Mutating a nanobody against a putative pre-16S rRNA nuclease

The target, a putative pre-16S rRNA nuclease from an Actinomycetota bacterium (possibly one domain of it): MRKIGLDVGSRRTGVALSDALCVTAQPFTTIYRSNFDDEVKTLRKLIEDHNVNEVIVGIPYSLNGTVGPQAQLVIDYIAKLRDNLNIPVLEWDERLTTVLAERSLASANLSHNKKKKLVDKVAAALILQSYLDSVQKKGR

The starting nanobody (VHH): DVQLQASGGGSVQAGGSLRLSCVASQNISNISMMGWYRQVPGSQRERVALINRKGSFYAGSVEGRFTISRDNAKNSIYLQMNNLKPEDSAVYYCRAFLIRDYWGQGTQVTVSS

The site ran from the end of a target helix (Arg82, Asp83, Asn84) through a loop (Leu85 to Pro88) into a strand (Val89 to Glu91). The binder's CDR1 lay against target Arg82 and Ile87, CDR2 covered the helix end and loop, and CDR3 reached from Arg82 to the strand. Binder framework residue Arg47 touched target Pro88 and hydrogen-bonded to the backbone of target Asn53. Numbering is sequential along each chain, with no antibody scheme applied.

All structures and binding changes here are a computational model's predictions, not experimental observations.

1. Mutating binder Met33 to Gln in CDR1 was predicted to strengthen binding greatly. The methionine had simply rested against target Arg82 and Ile87. Glutamine hydrogen-bonded to the backbone of Arg82, Ile87 and Val89 while lying against Arg82 and Pro88, and binder Leu50 picked up a contact with target Asn86. Backbone groups are often left exposed where a helix ends, so an amide of about methionine's length probably satisfied partners that the thioether could not. This became the best design so far.

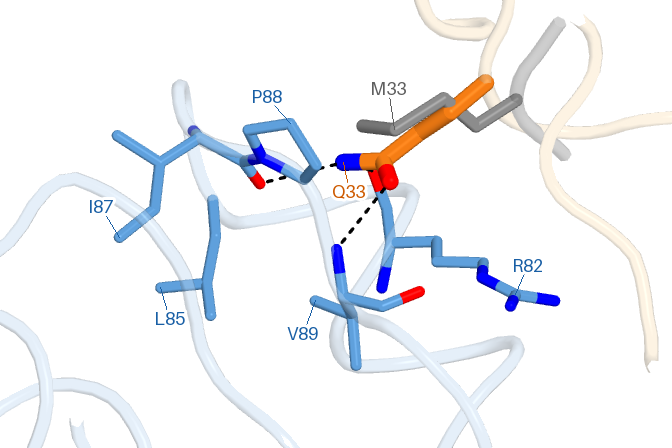
Binder Met33 to Gln beside target Arg82, Ile87, Pro88 and Val89, with the old side chain gray, the new one orange and target residues blue. Each close-up shows one of several predicted models, with close polar atoms joined by dashes; a bond that most other predictions lack is treated as absent in the text.

2. A mutant combining Leu50 to Val and Asn52 to Ile in CDR2 with Leu98 to Trp in CDR3 was predicted to bind far more weakly. It could not be placed reliably on the target, leaving only the old contacts to reason from. Leu50 had covered target Asn86, Ile87 and Pro88, Asn52 had hydrogen-bonded to the backbone of Arg82 and Leu85, and Leu98 had only grazed Arg82 and Glu91. Losing the amide is a plausible cause, but any of the mutations could have contributed.

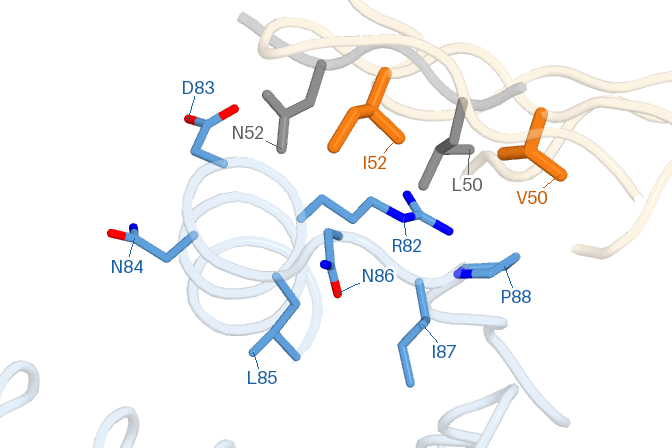
Binder Asn52 to Ile and Leu50 to Val, with target residues Arg82 through Pro88.

3. Ser32 to Val in CDR1 was predicted to weaken binding sharply. The serine had touched target Arg82 and hydrogen-bonded to Asp83, and the mutant gave no trustworthy complex. Valine has no hydroxyl to offer that aspartate, which may have mattered in this particular sequence background.

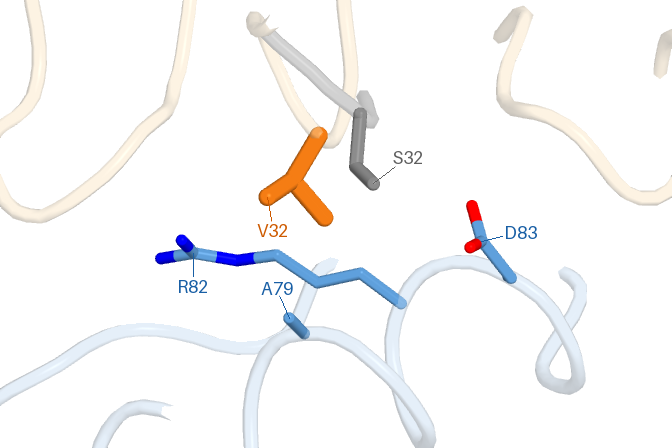
Binder Ser32 to Val, overlaid on the earlier complex near target Ala79, Arg82 and Asp83.

4. With Leu50 to Val, Lys54 to Tyr and Phe57 to Asn together in CDR2, predicted binding was much weaker. Leu50 had sat on the target loop, Phe57 on target Asn86, and Lys54 against Asp83 with a hydrogen bond to Asn84. No dependable binding mode emerged. The mutations cut hydrophobic surface and removed a positive charge beside an aspartate, and those effects could not be separated.

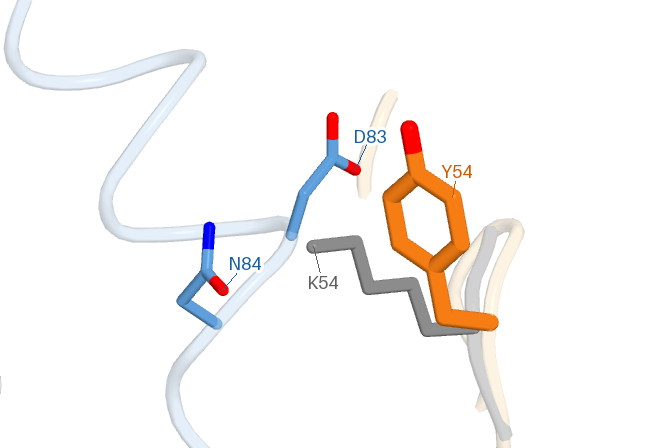
Binder Lys54 to Tyr, superimposed on the earlier complex beside target Asp83 and Asn84.

5. The CDR3 mutant Ile99 to Ser was predicted to bind more tightly. Isoleucine had leaned on target Glu91 and made a backbone hydrogen bond to it, whereas serine hardly reached it. The contacts do not explain the gain, although a small polar residue may suit the neighbourhood of a carboxylate better than a greasy one. Ser99 was carried forward with Gln33.

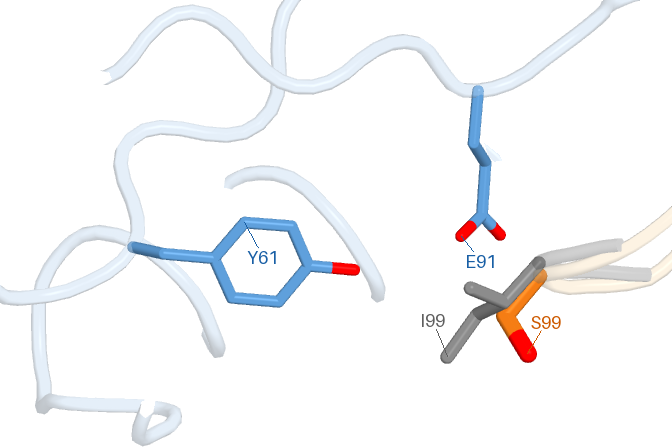
Binder Ile99 to Ser, with target Tyr61 and Glu91.

6. Changing Phe97 to Asp in CDR3 was predicted to weaken binding severely. The ring had lain over target Pro88 and Leu90, and the residue's backbone had hydrogen-bonded to Arg82. The mutant's placement was uncertain, but a short, charged side chain is a poor match for a nonpolar patch, and burying it would probably carry a desolvation cost.

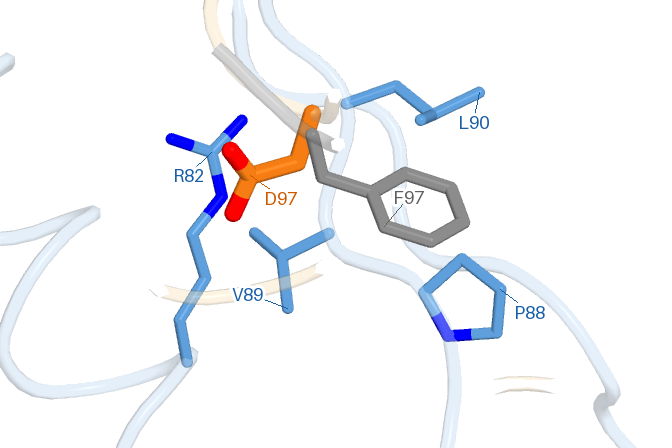
Binder Phe97 to Asp near target Arg82, Pro88, Val89 and Leu90.

7. Asn52 to Lys in CDR2 gave a mutant predicted to bind much more weakly. Asparagine had hydrogen-bonded to the backbone of target Arg82 and Leu85 while touching Asp83, and lysine yielded no credible complex. Even with an acidic residue nearby, a long, flexible cation apparently could not stand in for a compact amide.

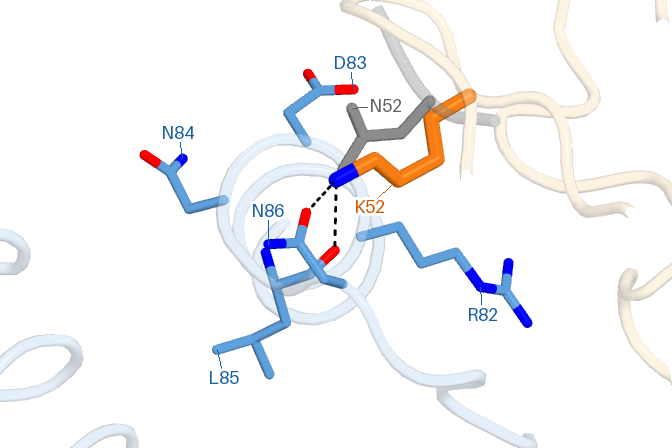
Binder Asn52 to Lys, with target residues Arg82 through Asn86.

8. Together, Ser32 to Val in CDR1 and Arg95 to Val and Phe97 to Tyr in CDR3 were predicted to strengthen binding. Val32 gave up serine's hydrogen bond but nestled against target Arg82 and Asp83. Arg95 had only brushed target Glu54 and Leu90, and Val95 made no lasting contact. Tyr97 kept phenylalanine's contacts with Arg82, Pro88 and Leu90. Nearby, target Asp83 gained a backbone hydrogen bond from binder Arg53 and renewed contact with binder Lys54. No single mutation can take the credit. Ser32 to Val had been very costly in mutant 3, so its effect seems to depend on context, which now differed at binder positions 95, 97 and 99. All three mutations joined the best design so far.

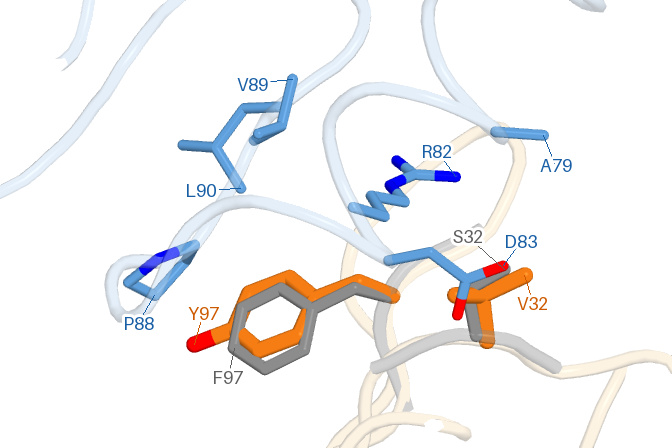
Binder Phe97 to Tyr and Ser32 to Val near target Arg82, Asp83, Pro88 and Leu90.

9. Much weaker binding was predicted for Phe57 to Leu in CDR2. Phenylalanine had rested on target Asn86, and the leucine mutant had no well-defined position on the target. Hydrophobicity alone was apparently insufficient, perhaps because a flat ring covers that part of the loop better than a branched chain.

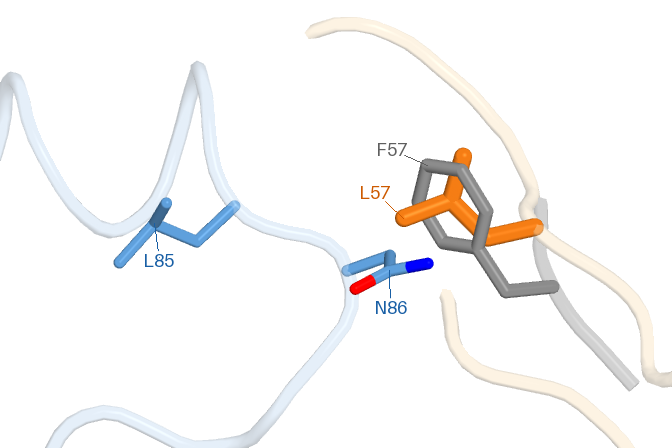
Binder Phe57 to Leu beside target Leu85 and Asn86.

10. Combining Leu50 to Met and Asn52 to Ile in CDR2 with Leu98 to Pro in CDR3 was predicted to weaken binding greatly. Leu50 had covered the target loop, Asn52 had bonded to the backbone of Arg82, Asp83 and Leu85, and Leu98 had bonded through its own backbone to Arg82. The new contacts could not be established. Isoleucine cannot reproduce the amide's bonds and proline could have bent CDR3, though neither was tested alone.

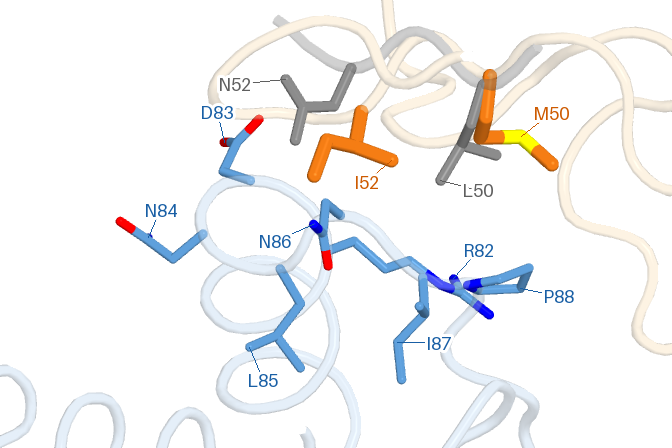
Binder Asn52 to Ile and Leu50 to Met, overlaid on the earlier complex along target Arg82 through Pro88.

11. The Arg53 to Lys mutant in CDR2 was predicted to bind far more weakly. Arginine had lain against target Asp83 and made a backbone hydrogen bond to it, while the mutant produced no reliable arrangement. Lysine keeps both the charge and the backbone, so the contacts do not readily explain so large a loss. The shape of the guanidinium group may have mattered.

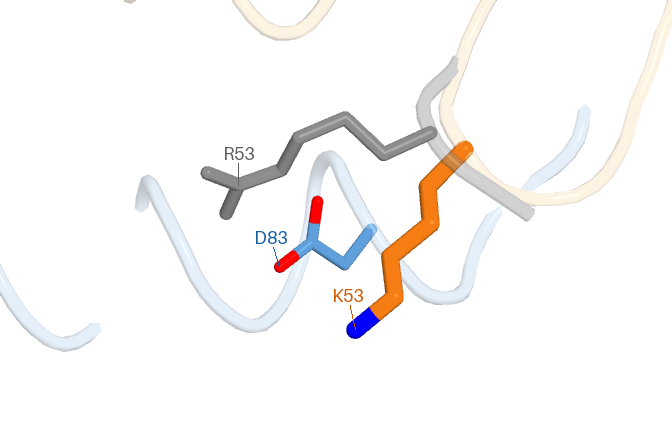
Binder Arg53 to Lys next to target Asp83.

12. Gln33 to Val in CDR1 was predicted to weaken binding drastically. No convincing complex was obtained, and a valine side chain cannot make glutamine's hydrogen bonds to the backbone of target Arg82, Ile87 and Val89. With both methionine and valine faring worse than glutamine, a polar group with enough reach appeared to be what this position needed.

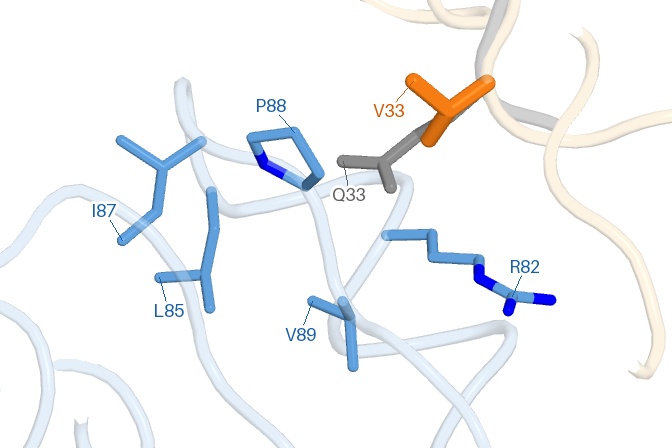
Binder Gln33 to Val, laid over the earlier complex near target Arg82, Ile87, Pro88 and Val89.

13. A mutant carrying Val32 to Phe, Arg53 to Met and Tyr97 to Asn, one in each CDR, was predicted to bind much more weakly. Val32 had touched target Arg82 and Asp83, Arg53 had engaged Asp83, and Tyr97 had covered Pro88 and Leu90. The mutant's binding mode was unresolved. Single mutations at binder positions 53 and 97 had already been costly, making both reasonable suspects.

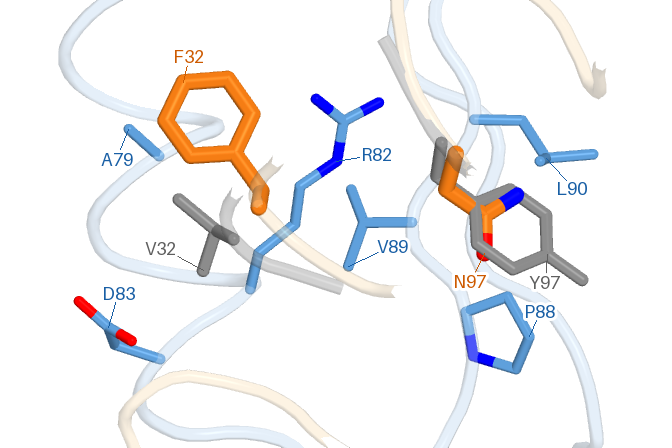
Binder Val32 to Phe and Tyr97 to Asn, overlaid on the earlier complex with target Arg82, Asp83, Pro88 and Leu90.

14. Predicted binding weakened steeply when Asn52 to Gln and Phe57 to Ile in CDR2 were joined by Tyr97 to Ile in CDR3. There was no secure placement to inspect. The mutations removed the rings lying on target Asn86 and on Pro88 and Leu90, and lengthened the amide side chain that had fitted the helix end. With the rings also gone, this did not show whether Gln52 alone would be tolerated.

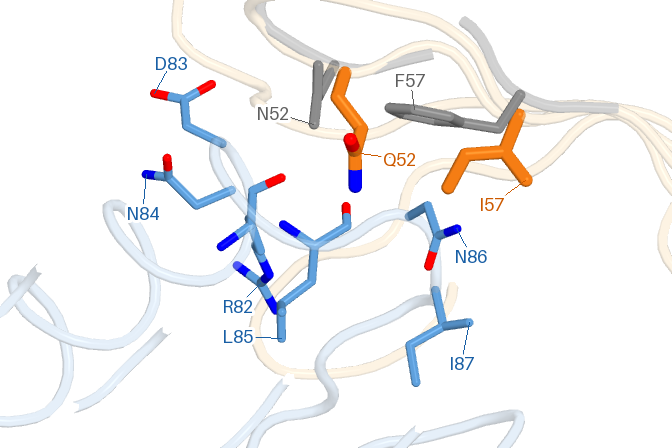
Binder Asn52 to Gln and Phe57 to Ile, superimposed on the earlier complex along target Arg82 through Ile87.

15. Phe57 to Gln in CDR2 was predicted to weaken binding by a wide margin. Glutamine could in principle hydrogen-bond to target Asn86, where the ring had rested, but no reliable complex supported that. Along with the leucine result, this suggested that the aromatic shape mattered.

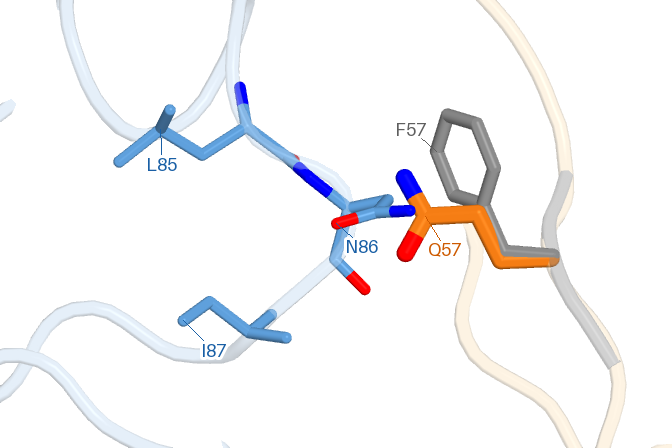
Binder Phe57 to Gln, laid over the earlier complex beside target Leu85, Asn86 and Ile87.

16. With Val32 to Trp in CDR1, the nanobody was predicted to bind more weakly. Tryptophan kept valine's contacts with target Arg82 and Asp83, reached Ala79 and added a hydrogen bond to Asp83. However, binder Arg53 lost its backbone hydrogen bond to that same aspartate. The bulky indole may have nudged CDR2 aside, costing more than its own contacts gained. Val32 was retained.

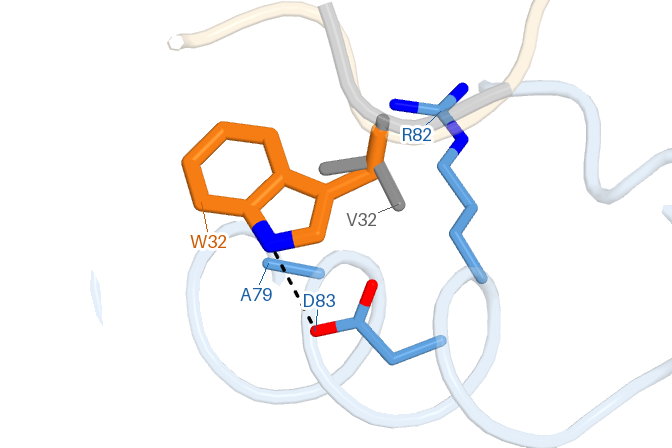
Binder Val32 to Trp near target Ala79, Arg82 and Asp83.

The best design overall was mutant 8, which carried Ser32 to Val, Met33 to Gln, Arg95 to Val, Phe97 to Tyr and Ile99 to Ser. It was predicted to bind far more tightly than the starting nanobody, and its interface was modelled with confidence.

Its sequence: DVQLQASGGGSVQAGGSLRLSCVASQNISNIVQMGWYRQVPGSQRERVALINRKGSFYAGSVEGRFTISRDNAKNSIYLQMNNLKPEDSAVYYCVAYLSRDYWGQGTQVTVSS

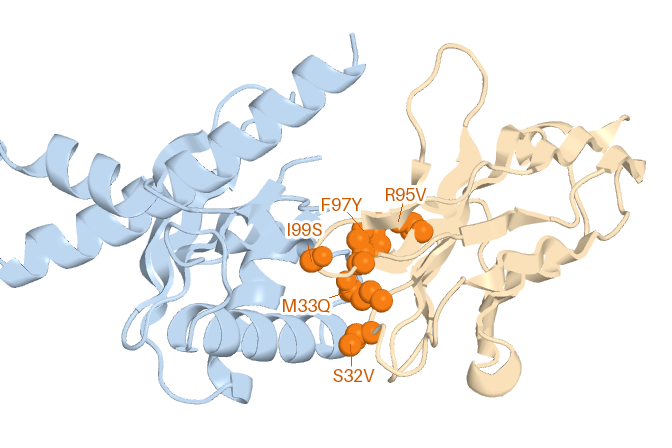
The whole final complex, with the target pale blue, the binder pale orange and side chains that differ from the start as orange spheres.

Against this target, the predictions favored amides that hydrogen-bond to the backbone where the helix runs out into the loop and strand. Binder Gln33 served target Arg82, Ile87 and Val89, and binder Asn52 served Arg82, Asp83 and Leu85. Around them, the predictions favored aromatic rings: Phe57 on target Asn86, and Tyr or Phe at binder position 97 over Pro88 and Leu90. Beside target Asp83, binder position 53 preferred arginine to lysine. Binder Arg47, Leu50, Lys54 and Leu98 completed the interface, but Arg47 was never mutated and the others changed only in combinations, so their individual needs remain open.

At the edges, the predictions preferred Ser to Ile at binder position 99, and accepted Val32 in the company of Val95, Tyr97 and Ser99. They argued against nonpolar residues at binder position 33, lysine at 52, a non-aromatic residue at 57, aspartate at 97 and a bulky ring at 32, even one that made extra contacts of its own.